Client: The target is the uncharacterized 11.3 kDa protein in the lys 3' region of Haemophilus phage HP1: MEKTQAQSLLEKLTGNLKDSVTLNVAGVDFTFIRDNAAYDQMLNDIESNNKVTPIKDYLLAIVAREQKEALLEIIHVPTLAAQLAAKVNEVFVPEIQITVKN

The starting binder is a nanobody: QVQLQESGGGLVQPGGSLRLSCAASGGTSGFLSMSWVRQAPGEGREWVSSILWGNGKTFYADSVKGRFTIARDNVKNTLYLLMDSLKSDDTAVYYCAKDLLSGDDFGISHWGQGTQVTVSS

A model of the two together, with the target as the first chain:
């Protein structure tokens, strides 16, 4: 598939965007696949009395399909979902510099 | 490494106002959220407020709703806490923290040094 002009511009502005990230969790590797719509859904689902579950759901939605059951076994370990999401965000959610031109 | 530096604390009378700032040197790339947490003398840490960095959604502890406002400035990479109608119970050291959404089950990857807020007549 040939990249659109918008996709090419995005790559220039954000550098080498990655489509996946592999995290080592206590000696076990888990691979997560970029899904910007799932990220947006996670942010929309976070509410005052439901903060952790949307994060777990996001990670389970984007982990490599063959690793979903393994992630389910550990995702409820206290703090783990938040820690994984933070590391995933370092890769998938870049800071883009935007300035006002006069 | 991300560095967080709080400022803006001070001595204020009940009913007064303060604005706290937290500068995130090194940028905010990849942040899930930022939070304010406070600790009164002899007490544990109490989560105060959070903001999701991706969309700006805000959350407040019941004890501060309607009095405190959390805000961000993505251009300056700065987190704010606007505190109005301050009470003696608000006396504490206030910390900003990266990627904390509540105090129950979240890891905190980085904390600032804290800024003292004292509310007394």
């Amino acid at each position: 598939m040939e990249k659109t002009q918008a996709q090419s511009l995005l790559e220039k502005l954000t550098g080498n965007l990655k489509d996946s990230v592999t995290l080592n969790v206590a000696g076990v590797d888990f691979t997560f696949i970029r899904d910007n719509a799932a990220y947006d859904q996670m942010l929309n689902d976070i509410e005052s009395n439901n903060k952790v579950t949307p994060i777990k759901d996001y990670l389970l939605a984007i982990v490599a399909r063959e690793q979903k059951e393994a992630l389910l076994e550990i995702i409820h370990v206290p703090t783990l979902a938040a820690q994984l999401a933070a590391k995933v965000n370092e890769v998938f959610v870049p800071e883009i510099q935007i300035t006002v031109k006069n | 490494q991300v560095q967080l530096q709080e400022s803006g604390g001070g001595l204020v009378q009940p009913g007064g106002s303060l604005r706290l700032s937290c500068a995130a040197s090194g940028g905010t790339s990849g942040f899930l959220s930022m939070s304010w947490v406070r600790q009164a003398p002899g007490e544990g840490r109490e989560w105060v407020s959070s903001i999701l960095w991706g969309n700006g959604k805000t959350f407040y502890a019941d004890s501060v709703k309607g009095r405190f406002t959390i805000a961000r400035d993505n251009v300056k990479n700065t987190l704010y806490l606007l505190m109005d109608s301050l009470k003696s119970d608000d006396t504490a050291v206030y910390y900003c923290a990266k990627d904390l959404l509540s105090g129950d089950d979240f890891g905190i990857s980085h904390w600032g040094q804290g800024t003292q807020v004292t509310v007394s007549s």

Where does it sit?

Consultant: All structures and binding outcomes here are computed predictions, not measurements. Numbering runs sequentially along each chain, with no antibody scheme.

In the binder's CDR2 loop, Leu52, Asn55, Lys57 and Phe59 cover the target's stretch from Leu43 to Lys51. In CDR1, Thr28 and Gly30 hydrogen-bond to target Glu95 and Val93, respectively. CDR3 reaches target Lys51, Val52, Thr79 and Ala82.

Client: If the binder's Leu52 goes to Lys, does it hold on as well as before?

Consultant: No, it is predicted to hold on far less well. Leu52 rests against target Leu43 and Ile46, and with lysine the binder has no reliable placement. A charge is probably costly to bury against those hydrophobic side chains. The starting design remains our baseline, the best so far.

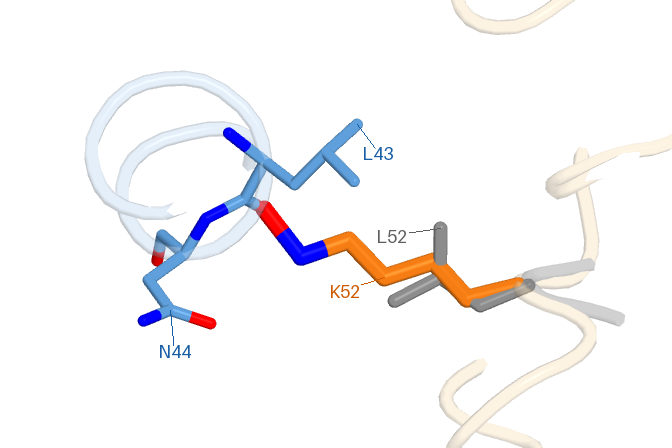
Leu52 to Lys, with the old binder overlaid on the new pose: old side chain gray, new one orange, and target Leu43 and Asn44 blue. Only one of the repeated predictions is pictured each time, with dashes for its possible hydrogen bonds; the discussion ignores those that don't recur across predictions.

Client: In what direction, if any, would Leu100 to Pro in CDR3 move binding?

Consultant: Predicted binding stays about level. Leu100 has no stable target contact, and proline only grazes target Ile55. Binder Val75 gains contact with target Thr99, but Gly30's hydrogen bond and the packing against target Lys51 are lost. The mutation is not kept.

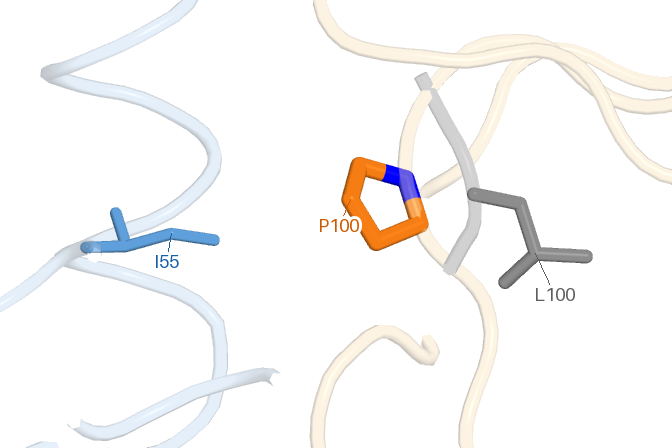
Leu100 to Pro, with target Ile55.

Client: How would you classify Asp105 to Tyr, also in CDR3: binding increased, decreased or unchanged?

Consultant: Slightly increased in the prediction, making this the baseline. Asp105 has a backbone hydrogen bond with target Thr79, whereas tyrosine merely brushes that residue, so the contacts don't explain the gain.

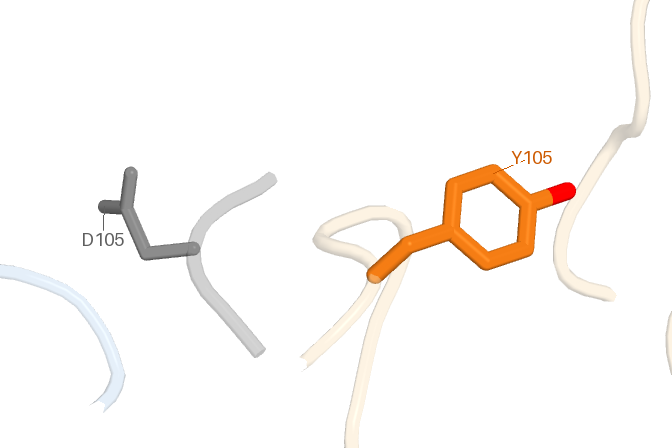
Asp105 to Tyr, with the old binder overlaid on the new pose and no target residue close enough to draw.

Client: With Gly54 to Phe and Phe59 to Tyr in CDR2, does it hold on as well?

Consultant: No, the predicted hold is far weaker. Gly54 lightly touches target Tyr39 and Leu43, while Phe59 lies against target Ile46, Glu47, Ser48 and Lys51. The variant has no dependable pose. A ring may not fit at 54, or the added hydroxyl at 59 may be hard to accommodate; this trial cannot separate them.

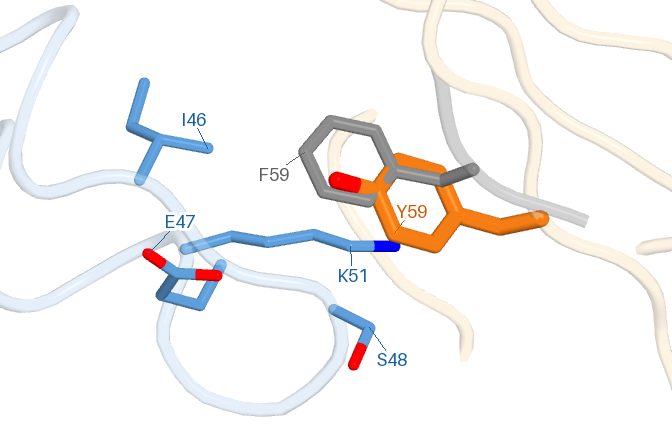
Phe59 to Tyr, with target Ile46, Glu47, Ser48 and Lys51.

Client: Which way would Ser29 to Ala in CDR1 and Gly103 to Asp in CDR3 move binding?

Consultant: Slightly upward, as modelled, and both join the baseline. Ser29's hydrogen bond to the backbone of target Val93 gives way to alanine packing against target Glu95. Position 103 has no consistent contact either way, though that doesn't establish which mutation helps.

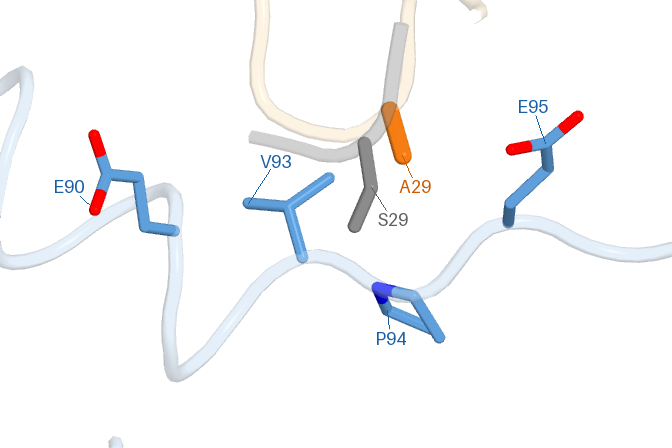
Ser29 to Ala, with target Glu90, Val93, Pro94 and Glu95.

Client: How would you classify Leu100 to Pro with Tyr105 to Asp?

Consultant: Essentially unchanged in predicted binding, so neither is kept. Position 100 still has no steady contact, and aspartate only skims target Thr79, where tyrosine packs. Binder Phe106 gains target Val52, Ile55 and Thr79 as Leu32 loses Ile55, perhaps an even exchange.

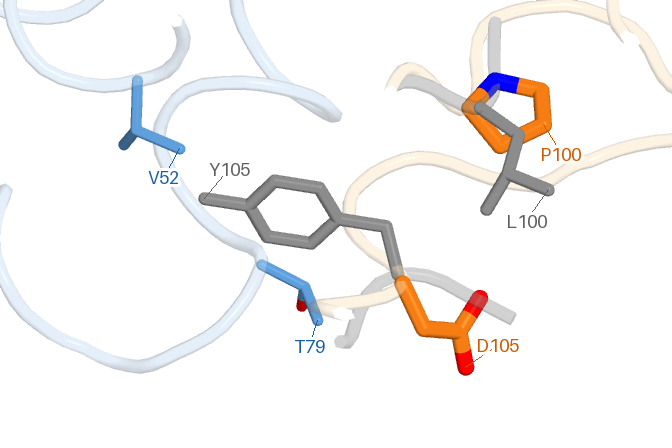
Tyr105 to Asp and Leu100 to Pro, with target Val52 and Thr79.

Client: Does it hold on as well with Ser33 to Ala in CDR1 and Tyr105 to Asp?

Consultant: Yes, about as well, by prediction. Neither residue at 33 engages the target steadily, and Asp105 trades packing on target Thr79 for glancing contact with Thr79 and Ala82. Binder Leu52 picks up target Leu43, while Leu101 stops packing against target Lys51. The baseline stands.

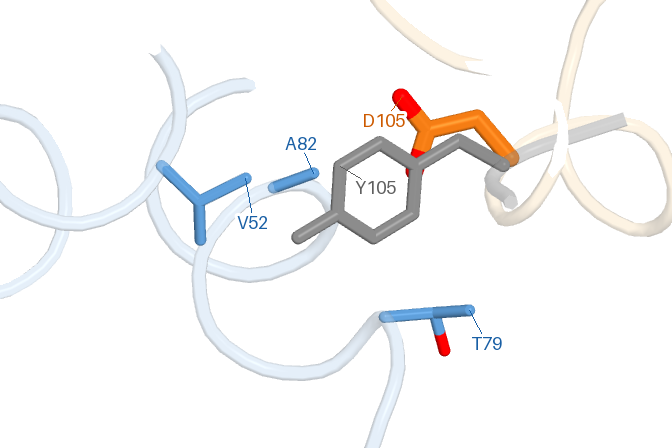
Tyr105 to Asp, with target Val52, Thr79 and Ala82.

Client: Would Tyr105 to Gly move binding in either direction?

Consultant: Hardly at all in the prediction, and tyrosine stays. Glycine keeps only faint contact with target Thr79, and binder Leu101 loses its hydrogen bond to target Lys51. Neighbours may compensate: binder Asp104 now meets target Pro78 and Thr79, and Phe106 meets target Ala82.

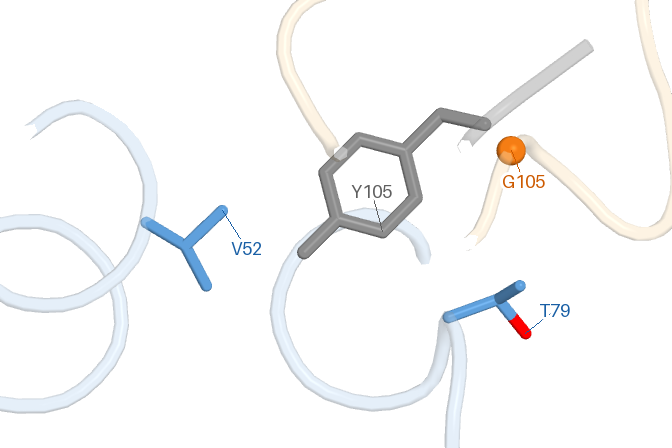
Tyr105 to Gly, with target Val52 and Thr79.

Client: Leu100 to Pro with Phe106 to Leu, both in CDR3: increased, decreased or unchanged?

Consultant: Computed binding is about unchanged, so neither is adopted. In this comparison neither position has a lasting target contact, before or after. Binder Leu101 gains target Ile46 and Tyr105 gains target Ala82, while Asn55 loses target Leu43.

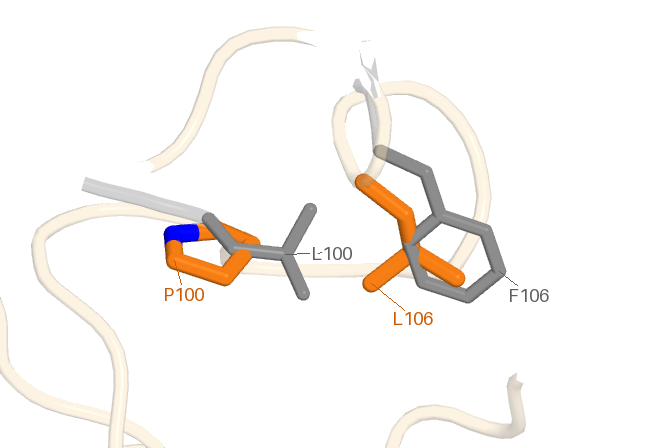
Leu100 to Pro and Phe106 to Leu, with no target residue close enough to draw.

Client: Does the hold stay as good with Tyr105 to Asp and Phe106 to Leu?

Consultant: Yes, it is expected to be much the same. Tyrosine's packing against target Thr79 gives way to light touches from both new residues, and binder Leu32 loses target Ile55. Neither aromatic ring seems essential in this baseline, which we keep.

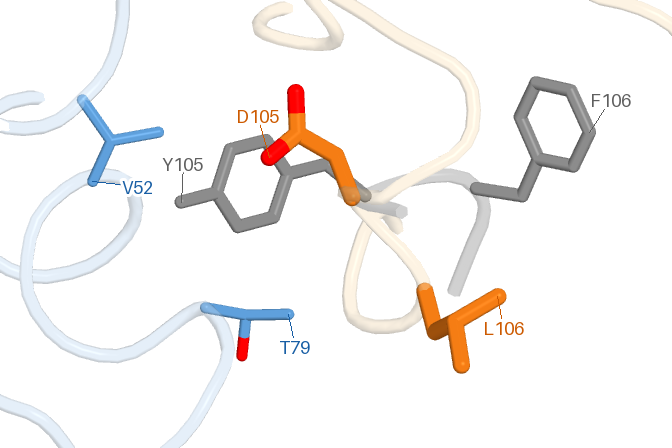
Tyr105 to Asp and Phe106 to Leu, with target Val52 and Thr79.

Client: Which way does Tyr105 to Asp move binding on its own?

Consultant: Predicted binding stays roughly put, and the baseline holds. Aspartate only brushes target Thr79 and Ala82. Binder Trp47 gains target Lys51, while Leu32 and Asn55 lose target Ile55 and Leu43. Tyrosine's earlier slight advantage doesn't show in this background.

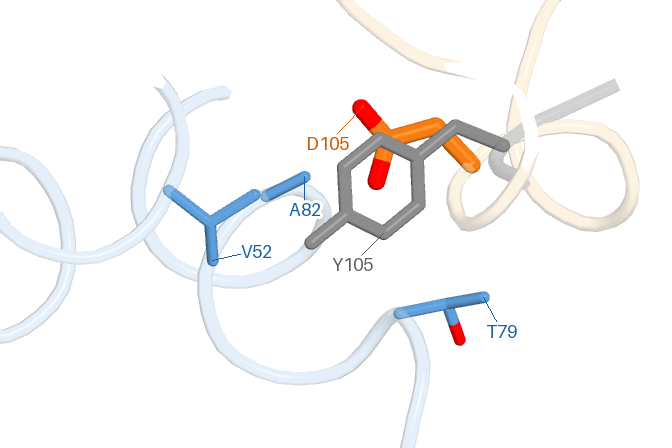
Tyr105 to Asp, with target Val52, Thr79 and Ala82.

Client: How would you classify Gly54 to Ala with Ile108 to Pro, the latter in CDR3?

Consultant: Decreased, as modelled, so both are dropped. Position 54 still grazes target Tyr39 and Leu43, and 108 still rests on target Gln83. Binder Asn55 loses target Leu43 as Tyr105 gains target Ala82. These contacts explain little; both mutations restrict the backbone, and either might strain its loop.

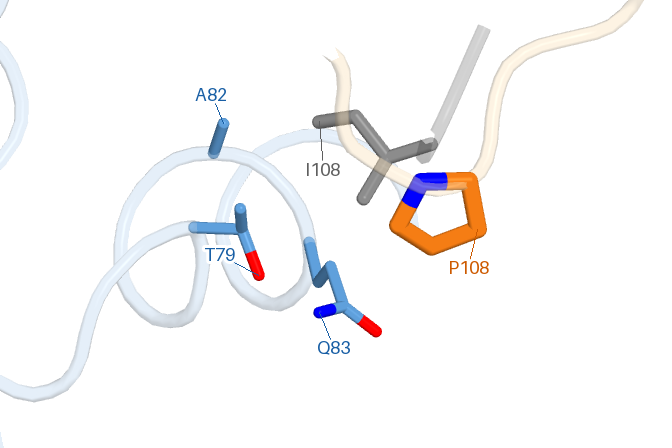
Ile108 to Pro, with target Thr79, Ala82 and Gln83.

Client: With Ser33 to Ala and Leu100 to Pro, does it hold on as well?

Consultant: Yes, and it is predicted to hold far better. Both enter the baseline. Neither position contacts the target steadily, before or after. Binder Leu101 gains target Ile46 and Tyr105 gains target Ala82, while Leu32 loses target Ile55.

Those same gains accompany the neutral pairing of Pro100 with Leu106, so they cannot be the whole explanation. Each mutation has also appeared without the other in neutral trials. Together they may shape the loops favorably, but that is an inference.

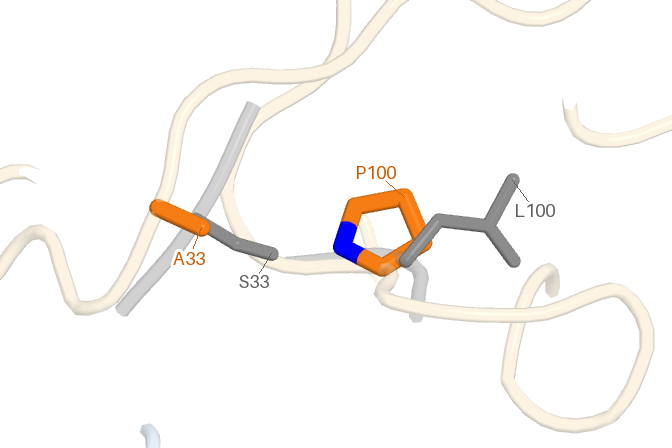
Ser33 to Ala and Leu100 to Pro, with no target residue close enough to draw.

Client: In what direction would Leu52 to Met and, in CDR3, Leu101 to Met move binding?

Consultant: Sharply downward in the prediction, so both leucines stay. Met52 keeps target Ile46 and adds Leu43; Met101 preserves leucine's contacts with target Ile46 and Lys51. However, binder Lys57 loses its hydrogen bond to the backbone of target Leu43, and Tyr105 leaves target Val52 and Ala82. Longer, more flexible side chains may disturb the fit, despite new CDR1 contacts.

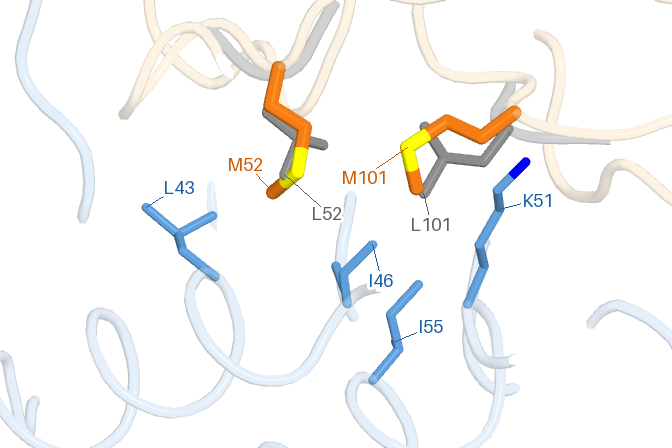
Leu101 to Met and Leu52 to Met, with target Leu43, Ile46, Lys51 and Ile55.

Client: And how would you classify Leu52 to Met alone?

Consultant: Predicted binding is decreased, though less severely, and it isn't kept. Methionine still meets target Ile46, but Lys57 loses the same hydrogen bond, and binder Tyr105 and Ile108 lose target Ala82. Some packing appears elsewhere, yet leucine's branched shape seems to fit better. The pair's larger drop suggests Met101 adds its own cost.

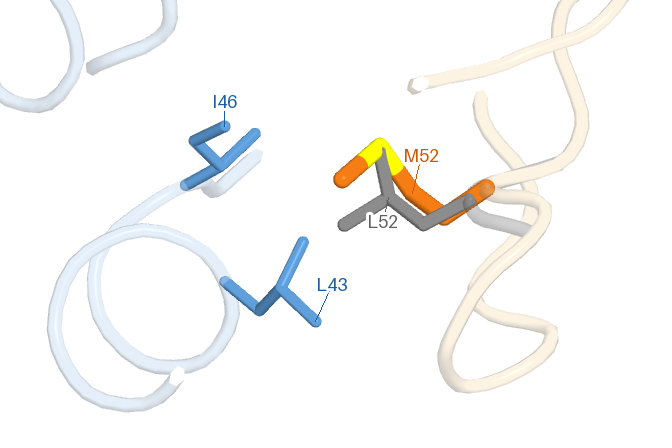
Leu52 to Met, with target Leu43 and Ile46.

Client: Does it hold on as well with Gly30 to Met and Leu101 to Gln?

Consultant: No, the modelled hold is far weaker, and the baseline stays. Gly30 pairs backbone to backbone with target Val93, and Leu101 lies against target Ile46 and Lys51. No trustworthy pose emerges afterward. Bulk at 30 or a polar amide at 101 could be responsible.

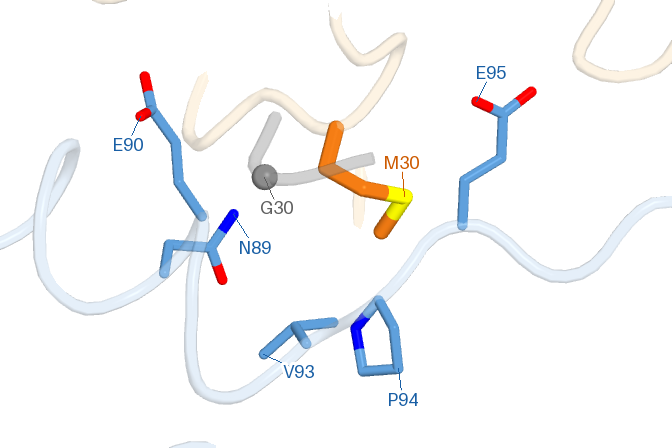
Gly30 to Met, with target Asn89, Glu90, Val93, Pro94 and Glu95.

Client: Which way would Pro100 to Val with Tyr105 to Asp move binding?

Consultant: Downward, by prediction, so neither is retained. Valine, like proline, has no steady contact, while aspartate gives up tyrosine's packing against target Val52 and Ala82. Binder Leu101 also loses target Ile46, and Lys57 its bond to target Leu43. The cause may be the lost ring at 105, a looser loop, or both.

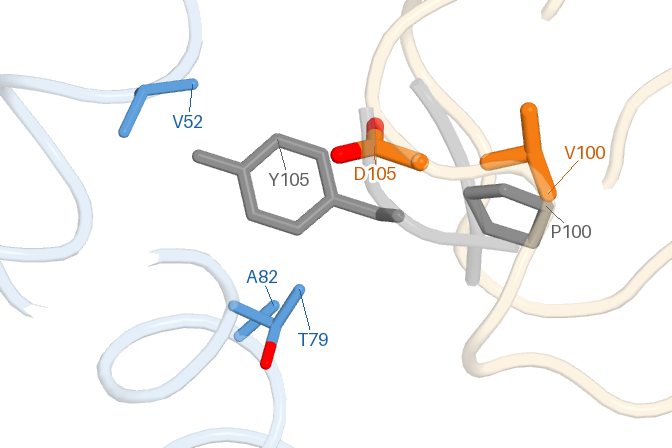
Tyr105 to Asp and Pro100 to Val, with target Val52, Thr79 and Ala82.

Client: Gly30 to Trp with Leu101 to Tyr: increased, decreased or unchanged?

Consultant: Greatly decreased, as computed, and both are discarded. Trp30 exchanges the backbone bond with target Val93 for contacts with Asn89 and Glu90, and the binder's framework Asn77 loses its bond to target Glu95. Tyr101 loses leucine's hold on target Ile46 and Lys51. Either large ring may be a poor fit.

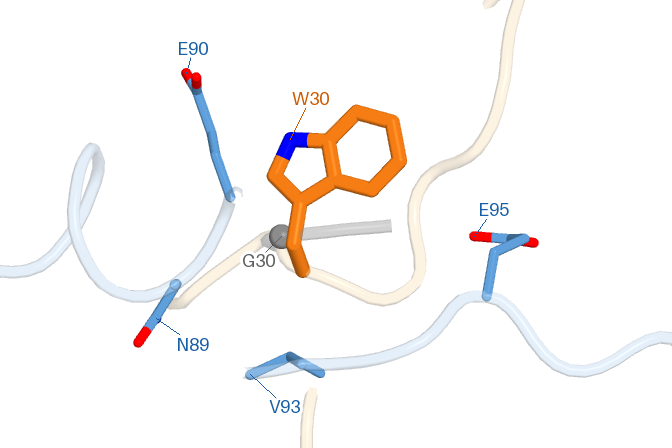
Gly30 to Trp, with target Asn89, Glu90, Val93 and Glu95.

Client: With Ala29 to Ser and Pro100 to Val, does it hold on as well?

Consultant: No, it is expected to hold less well, leaving the baseline in place. Serine hydrogen-bonds to the backbone of target Val93, which alanine only grazes, and position 100 still lacks steady contact. Again binder Leu101 loses target Ile46 and Lys57 its bond to target Leu43. Both Val100 trials share these losses, which points to a role for proline, though neither isolates it.

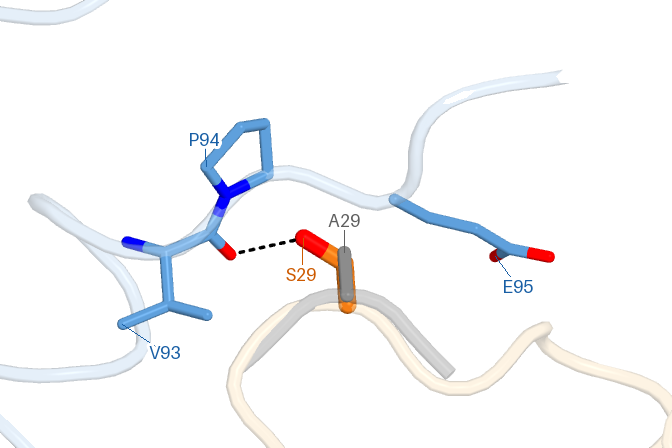
Ala29 to Ser, with target Val93, Pro94 and Glu95.

Client: Which design is best overall?

Consultant: The one combining Ser29 to Ala, Ser33 to Ala, Leu100 to Pro, Gly103 to Asp and Asp105 to Tyr. It is predicted to bind far better than the start, with a confidently modelled interface.

Its sequence is: QVQLQESGGGLVQPGGSLRLSCAASGGTAGFLAMSWVRQAPGEGREWVSSILWGNGKTFYADSVKGRFTIARDNVKNTLYLLMDSLKSDDTAVYYCAKDPLSDDYFGISHWGQGTQVTVSS

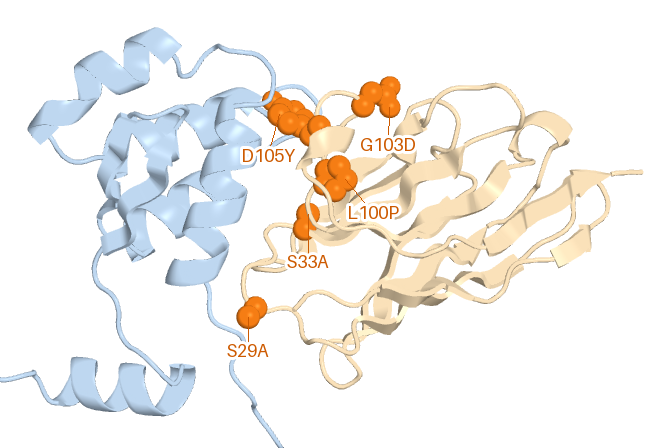
The whole final complex, with the target pale blue, the binder pale orange and side chains that differ from the start as orange spheres.

Client: So what does this target want from a binder?

Consultant: The predictions favor hydrophobic cover around target Ile46, from binder Leu52, Phe59 and Leu101. Beside them, positively charged Lys57 forms a salt bridge with target Glu47 and hydrogen-bonds to the nearby target backbone, though no trial varies it. Binder Thr28, Gly30 and Asn77 supply hydrogen bonds at target Val93 and Glu95. Tyr105 and Ile108 cover target Val52, Ala82 and Gln83, although 105 tolerates other residues in earlier baselines. The largest predicted gain comes from Ala33 and Pro100 together, probably through loop shape.

The predictions disfavor lysine or methionine at binder position 52. With less certainty, because the mutations come in pairs, they also favor keeping glycine at 30 and 54, leucine at 101 and proline at 100, and avoiding tyrosine at 59 and proline at 108.